Q: What is the target, and where does the binder sit?

A: It is a DUF5017 domain-containing protein from Sphingobacteriaceae, possibly just one domain of it. A helical minibinder of 68 residues lies against a patch of strands and loops rich in arginine and lysine. Every structure and binding outcome here is a computational prediction, not a measurement.

Q: Here is the target: MRNYFSKILQVMTVITFLVLHNVYAQKDKTTLSFNTSVQYGSQSNNLSVLISTDFNGDYSLESIKSATWEDITKKIKLATDKILAESGEIDLAKNLVAGKPLYLAFKYNGQASTKPSQRGWGISNVTINYKGETKTLPIKDFKIVDNKENHEGATWIKGADMMRFRSNQSVKASESWAIVKIGE

And here is the starting binder, our first incumbent, meaning the best design so far: QKMTPQEILERMREEHAAFRKYVLKRVAERTAGKPEAERGDAFMRADDVLKEINHMLDKLQDAIEAAQ

A model of the two together, with the target as the first chain:
Amino acid sequence: MRNYFSKILQVMTVITFLVLHNVYAQKDKTTLSFNTSVQYGSQSNNLSVLISTDFNGDYSLESIKSATWEDITKKIKLATDKILAESGEIDLAKNLVAGKPLYLAFKYNGQASTKPSQRGWGISNVTINYKGETKTLPIKDFKIVDNKENHEGATWIKGADMMRFRSNQSVKASESWAIVKIGE
Amino acid sequence: QKMTPQEILERMREEHAAFRKYVLKRVAERTAGKPEAERGDAFMRADDVLKEINHMLDKLQDAIEAAQ
């Protein structure tokens, strides 16, 4: 009787401990996921995915470049063709800074080439799990900032469910930022 | 004086650039005053067509280079 009761108590203690650890882990989880596609062109390393906690929310290229951006692109599975690819789930918990906002950016960099085609990167289904709540960010919430030296039309185009980099010429370098606040 | 394949391709790129300018202007006119998402979707459809033409021109460039 005593040994049986003691074993039940030990099992219940372990279960309680595991439940508490699972609850705390869920509350602290902060993750990002999205879909990408790419078609046309042949340039490498055109898309960067960046995180900032010191961007001041002034959507000018000068203010953007004054901020510190961590490049998380290497943590991400990117598309290799027009078929949508899932990014994977990217853990952002280490990027959080108490009392500071969290900004996400998709940056296109295109280099001049002898061919007119740039790469048509598409981004959709941008989903944040933040403090236990999951939210898919509307494309309309992204702010687009272009380098003034871009050729005409070299920018992120925002549609209903996707944003896509558009450039019909590759004779000049191109730089376009799509930025959204994803947390405070 | 007969044009080389490379010179012909360069002329085709010039004509495509003029066509692209016209198409994008027409899309801007047809979508003036419409919601941003609707305008964006219309521009993406036009950009797809224009990029297909660019893609074919890039293939022609590759074929010219391979023949040399």
């Amino acid at each position: 009787m005593r040994n049986y009761f003691s074993k039940i108590l030990q099992v219940m203690t372990v279960i309680t401990f595991l439940v508490l650890h699972n609850v705390y882990a869920q509350k602290d989880k902060t993750t990002l996921s999205f879909n990408t596609s790419v078609q046309y062109g042949s340039q490498s390393n055109n898309l960067s995915v960046l995180i900032s906690t010191d961007f001041n929310g002034d959507y000018s290229l000068e203010s953007i470049k004054s901020a510190t951006w961590e490049d998380i692109t290497k943590k991400i599975k990117l598309a290799t063709d027009k078929i949508l690819a899932e990014s994977g789930e990217i853990d952002l918990a280490k990027n959080l800074v108490a009392g500071k906002p969290l900004y996400l950016a998709f940056k296109y960099n295109g280099q001049a080439s002898t061919k007119p085609s740039q790469r048509g990167w598409g981004i959709s289904n941008v989903t944040i799990n933040y403090k236990g709540e999951t939210k898919t960010l509307p494309i309309k919430d992204f702010k687009i900032v272009d380098n003034k030296e871009n050729h005409e039309g070299a920018t992120w185009i925002k549609g209903a469910d996707m944003m896509r980099f558009r450039s019909n010429q590759s004779v000049k370098a191109s730089e376009s930022w799509a930025i959204v606040k994803i947390g405070e | 004086q007969k044009m080389t394949p490379q010179e012909i391709l360069e002329r085709m790129r010039e004509e495509h650039a003029a066509f692209r300018k016209y198409v994008l202007k027409r899309v801007a006119e047809r979508t003036a005053g419409k919601p941003e998402a609707e305008r964006g979707d219309a521009f993406m459809r036009a950009d797809d067509v224009l990029k297909e033409i660019n893609h074919m021109l890039d293939k022609l460039q590759d074929a010219i280079e391979a023949a040399q």

Asp48, in the binder's second helix, forms a salt bridge with target Arg164. If we mutate Asp48 to Glu, should we expect improvement?

A: No, expect no meaningful change. Glu48 loses the bridge and only grazes target Gln39 and Tyr40, so that exact pairing seems dispensable when the charge is kept. The incumbent stays.

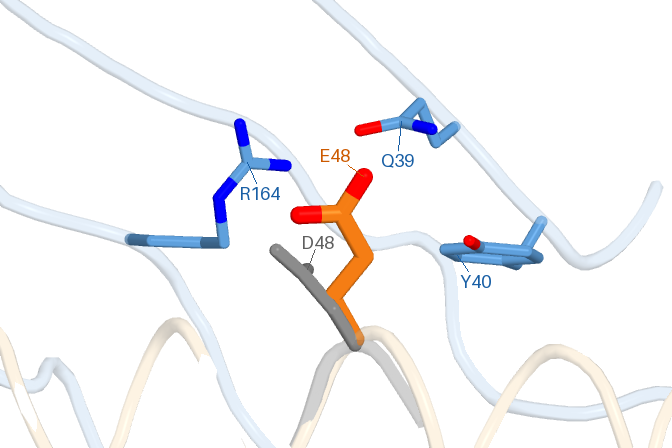
Asp48 to Glu, with the old side chain gray, the new one orange, and target Gln39, Tyr40 and Arg164 blue. Here and below, any dashes link polar atoms that lie close in one sampled model; the text follows the consensus of the predictions, so the two can differ.

Q: Should I expect Asp48 to Leu, replacing that same partner of target Arg164, to leave binding intact or change it?

A: Change it, much for the worse by prediction, so it is dropped. No reliable pose emerges. Since Glu is tolerated, this spot probably needs an acidic or at least polar side chain.

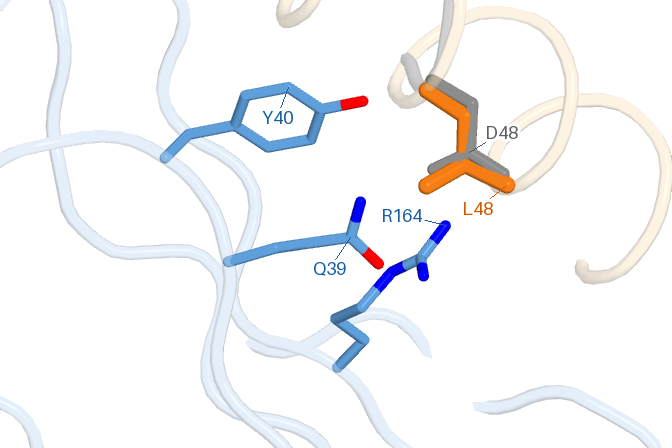
Asp48 to Leu, laid onto the earlier pose, with target Gln39, Tyr40 and Arg164.

Q: Arg20, in the binder's first helix, rests against target Asn168. Could Arg20 to Asp weaken the interaction?

A: Unlikely; it should strengthen it, and this design becomes the incumbent. Asp20 keeps the contact with Asn168, adds a hydrogen bond to it, and forms a salt bridge with target Arg166. Binder Asp47 also gains bridges to target Arg164 and Arg166. The reversal probably turns repulsion near these arginines into attraction.

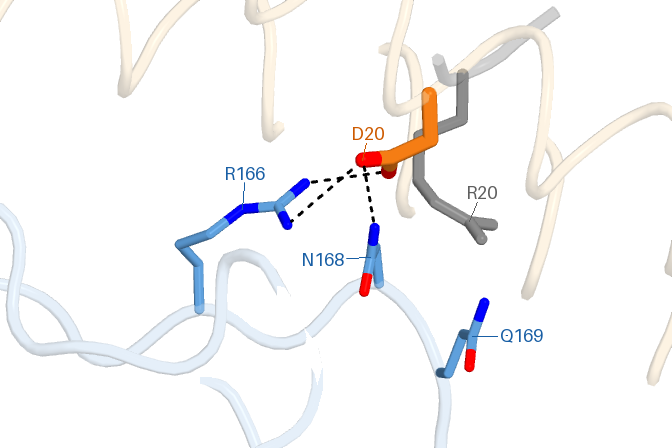
Arg20 to Asp, with target Arg166, Asn168 and Gln169.

Q: Ala37, in the binder's second helix, touches target Ala160. Does Ala37 to Gly lose or gain affinity?

A: Neither, as predicted, and Ala stays. Gly37 makes a backbone-to-backbone hydrogen bond with Ala160. Glycine permits close approach but favors helices less than alanine, and those effects may cancel here.

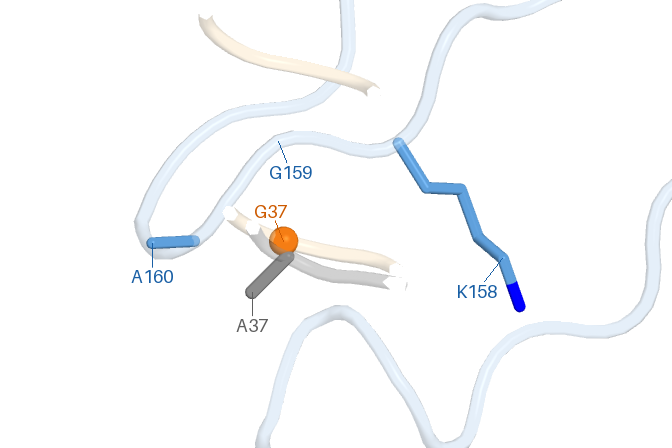
Ala37 to Gly, with target Lys158, Gly159 and Ala160.

Q: Binder Glu36, next door, forms a salt bridge with target Lys158. Should Glu36 to Arg be avoided?

A: Yes, predicted binding drops, and the incumbent holds. Arg36 finds no lasting partner, and its positive charge is probably unwelcome beside the lysine.

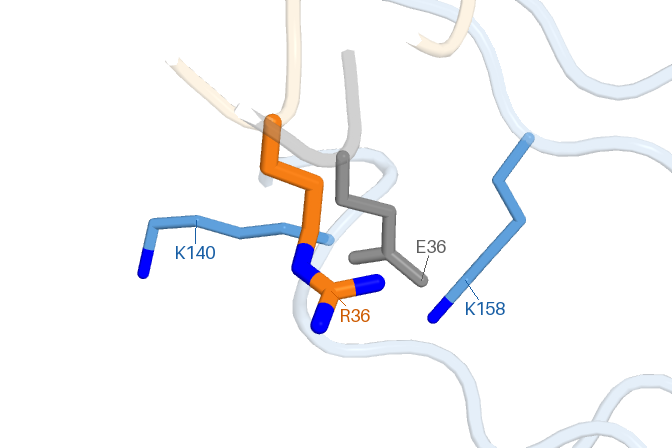
Glu36 to Arg, with target Lys140 and Lys158.

Q: If we instead mutate Glu36 to Asp, shortening that partner of target Lys158, should the binder improve?

A: No, expect about the same, so Glu remains. Asp36 hardly reaches Lys158, though binder Met44 now touches that lysine. Taken with the Arg result, charge seems to matter more than a well-formed bridge.

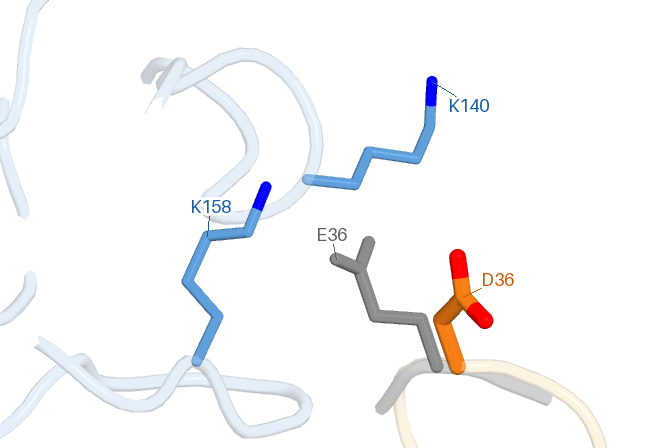
Glu36 to Asp, with target Lys140 and Lys158.

Q: Asp58, further along the binder's second helix, just brushes target Ser117. Should Asp58 to Phe leave binding intact or change it?

A: Change it, for the worse in the prediction, so Asp is kept. Phe58 lies against target Lys115 and Pro116, while binder Lys51 loses contact with target Arg166. The ring's added contact probably cannot make up for removing an acid from a polar, positive neighborhood.

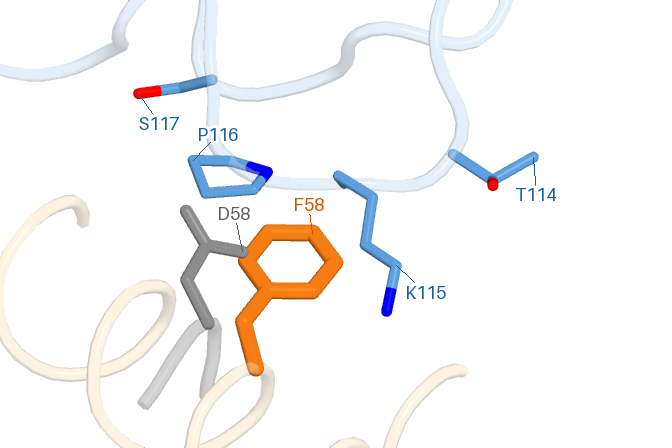
Asp58 to Phe, with target Thr114, Lys115, Pro116 and Ser117.

Q: Binder Ala37 touches target Ala160, binder Asp41 hydrogen-bonds to that alanine's backbone, and binder Lys51 rests on target Tyr40 and Arg166. Could Ala37 to Asp, Asp41 to Ile and Lys51 to Tyr together weaken the interaction?

A: Yes, they likely weaken it greatly, and none is kept. Asp37 and Ile41 both touch Ala160, but the hydrogen bond is gone. Tyr51 meets target Tyr40, Gly120 and Arg166. The lost bond or crowding near Ala160 could be responsible, though no single mutation can be blamed.

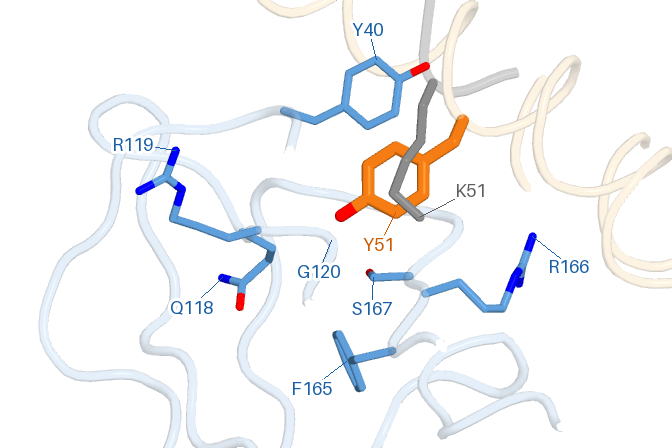
Lys51 to Tyr, with target residues including Tyr40, Gly120, Arg166 and Ser167.

Q: Binder Ala37 and Asp41 still meet target Ala160, and binder Asp47 bridges target Arg164 and Arg166. Do Ala37 to Glu, Asp41 to Glu and Asp47 to Glu together lose or gain affinity?

A: They lose a great deal of predicted affinity, leaving the incumbent in place. Glu37 touches Ala160 and Glu41 retains the backbone hydrogen bond, but Glu47 merely leans on Arg166, without salt bridges. Binder Lys51 also loses Arg166. Longer acids may fit this stretch poorly, although their separate effects are unknown.

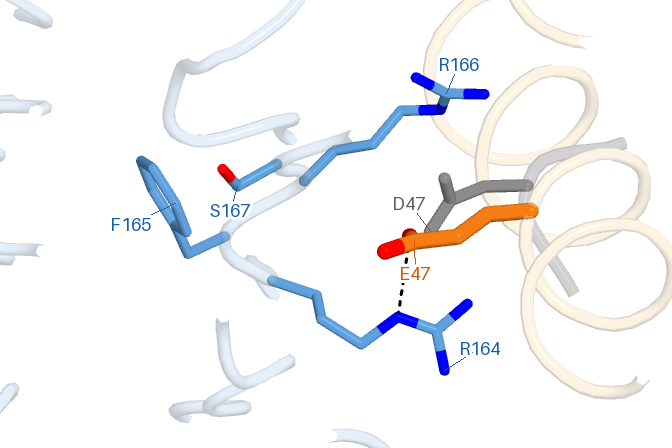
Asp47 to Glu, with target Arg164, Phe165, Arg166 and Ser167.

Q: Glu52, in the binder's second helix, lies against target Tyr40 and hydrogen-bonds to it. Should Glu52 to Arg be avoided?

A: Not necessarily; it is predicted to be neutral, and Glu stays. Arg52 still touches Tyr40, without the hydrogen bond. Target Arg164 also loses its hydrogen bond with binder Met44 and its bridge to binder Asp47. The contacts don't explain why these losses cost so little.

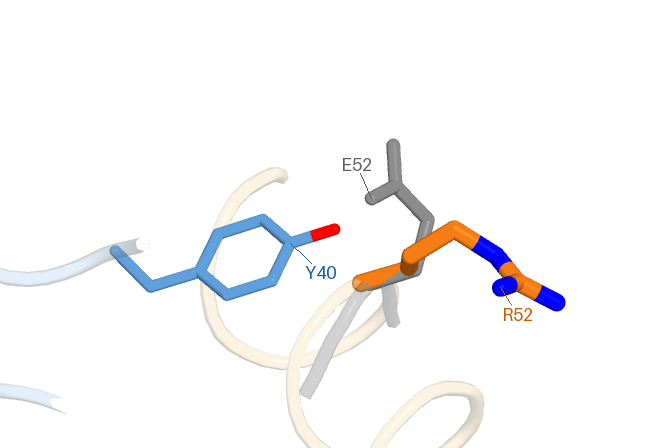
Glu52 to Arg, with target Tyr40.

Q: If we mutate Lys51 to Gly, removing the side chain that rests on target Tyr40 and Arg166, should we expect improvement?

A: No, expect little change; the incumbent stands. Gly51 only skims target Tyr40 and Asn168. Binder Glu52 loses its hydrogen bond to Tyr40, while binder Asp48 gains one involving backbone, and binder His16 bonds to target Gln169. The lysine apparently contributes little overall.

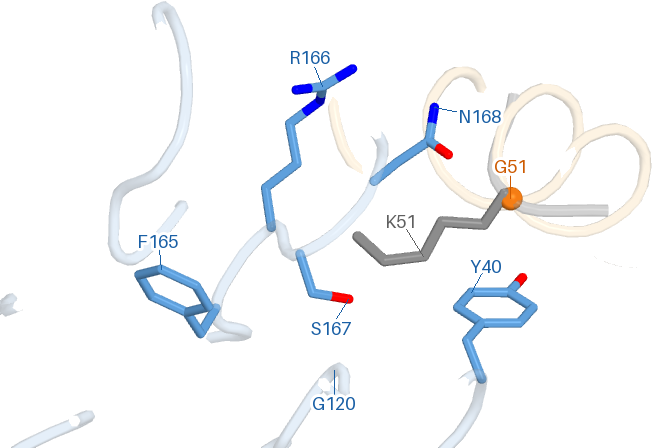
Lys51 to Gly, with target residues including Tyr40, Arg166, Ser167 and Asn168.

Q: Binder Phe43 touches target Ile157. Binder Met44 lies on target Ile157, Met162, Met163 and Arg164, with a backbone hydrogen bond to Arg164, and binder Lys51 still meets target Tyr40 and Arg166. Should Phe43 to Leu, Met44 to Leu and Lys51 to Gln leave binding intact or change it?

A: Change it, for the better by prediction, giving a new incumbent. Both leucines touch Ile157, and Leu44 keeps Met162 and Arg164, hydrogen bond included. Gln51 stays on Tyr40 and hydrogen-bonds to the backbone of target Ser167. Leucine may suit the hydrophobic patch, and glutamine offers a hydrogen bond without positive charge, but the credit belongs to the set.

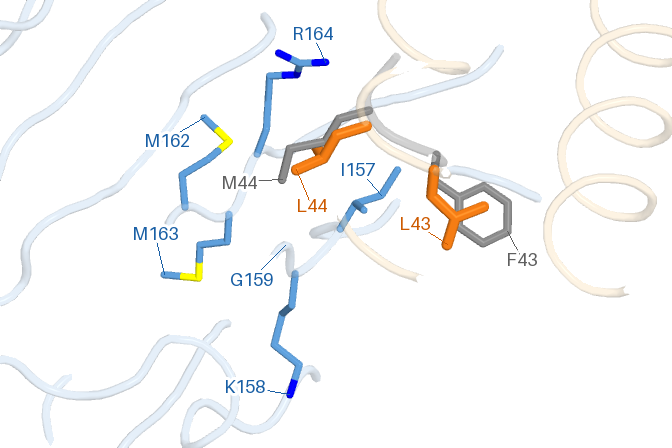
Met44 to Leu and Phe43 to Leu, with target residues including Ile157, Met162 and Arg164.

Q: In this incumbent, binder Ala37 still touches target Ala160. Could Ala37 to Gly weaken the interaction now?

A: Unlikely; it should strengthen it, and the design takes over as incumbent. Gly37 again bonds to Ala160, backbone to backbone. That same bond brought no predicted gain earlier, so contacts alone don't explain the difference. Perhaps the newer mutations make close approach more rewarding.

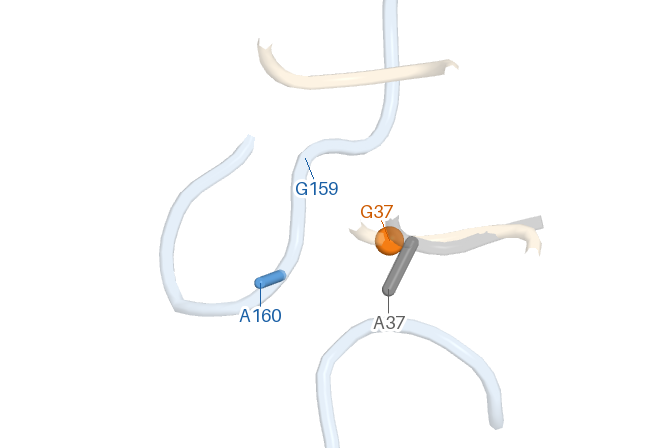
Ala37 to Gly, with target Gly159 and Ala160.

Q: Glu15, in the binder's first helix, has no consistent contact with the target. Does Glu15 to Thr lose or gain affinity?

A: It loses predicted affinity and is dropped. Thr15 has no consistent contact either, yet binder Ala17 leaves target Gln169, binder Glu52 stops resting on target Tyr40, and binder Asn54 shifts its hydrogen bond from the backbone of target Ser167 to that of Asn168. The cause may be indirect, such as threonine's poorer fit in a helix or the lost negative charge.

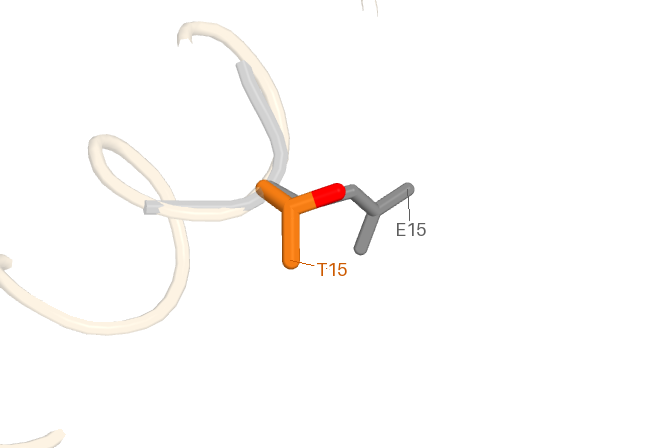
Glu15 to Thr, with the old binder laid onto the new pose and no target residue near enough to draw.

Q: Leu24, in the binder's first helix, grazes target Arg166. Binder Glu52 and His55 both touch target Tyr40, Glu52 with a hydrogen bond. Should Leu24 to Met, Glu52 to Arg and His55 to Val together be avoided?

A: Not necessarily; the set is predicted to be neutral, so the incumbent remains. Met24 settles against Arg166, Arg52 loses Tyr40, and Val55 hardly reaches it. Binder Asp48 gains a hydrogen bond to Tyr40, while binder Asn54 loses its bond to target Ser167. Gains and losses may offset each other.

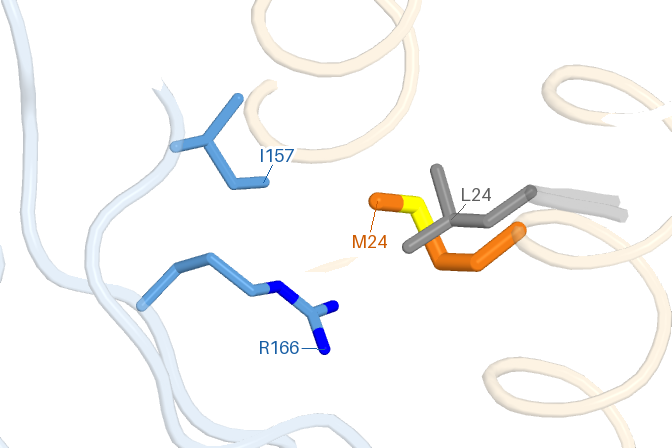
Leu24 to Met, with target Ile157 and Arg166.

Q: Which design is best overall?

A: The one carrying Arg20 to Asp, Ala37 to Gly, Phe43 to Leu, Met44 to Leu and Lys51 to Gln. It is predicted to bind far better than the start, with a confidently modelled interface.

Its sequence is: QKMTPQEILERMREEHAAFDKYVLKRVAERTAGKPEGERGDALLRADDVLQEINHMLDKLQDAIEAAQ

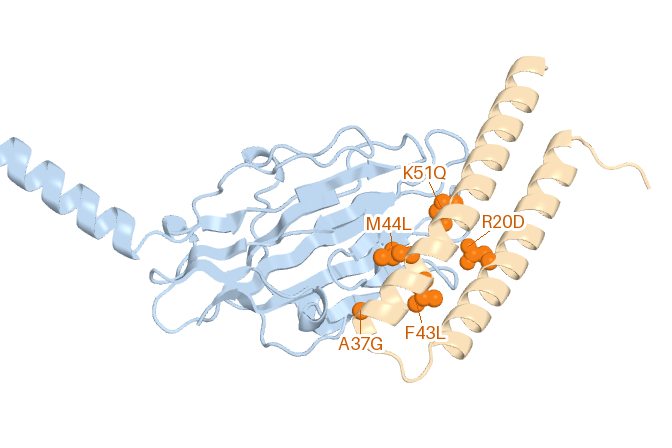
The final complex, with the target pale blue, the binder pale orange, and side chains that differ from the start as orange spheres.

Q: What does this target want from a binder?

A: The predictions favor acids facing its positive residues: binder Asp20 and Asp47 at target Arg166, Asp47 and Asp48 at target Arg164, and Glu36 at target Lys158. Positions 36 and 48 accept either acid. Binder Asp62 and Glu65 also pair with target Lys115, though neither is varied here.

They favor leucines at binder positions 43 and 44 over target Ile157, together with Gln51 near target Tyr40 and Ser167. In that setting, glycine is preferred at 37, joining binder Asp41 in bonding to the backbone of target Ala160. Binder position 52 is forgiving.

They disfavor arginine at binder positions 20 and 36, leucine at 48, phenylalanine at 58 and threonine at 15. Larger side chains at 37, replacements for Asp41 and a longer acid at 47 also call for caution, though that evidence comes only from combined mutations.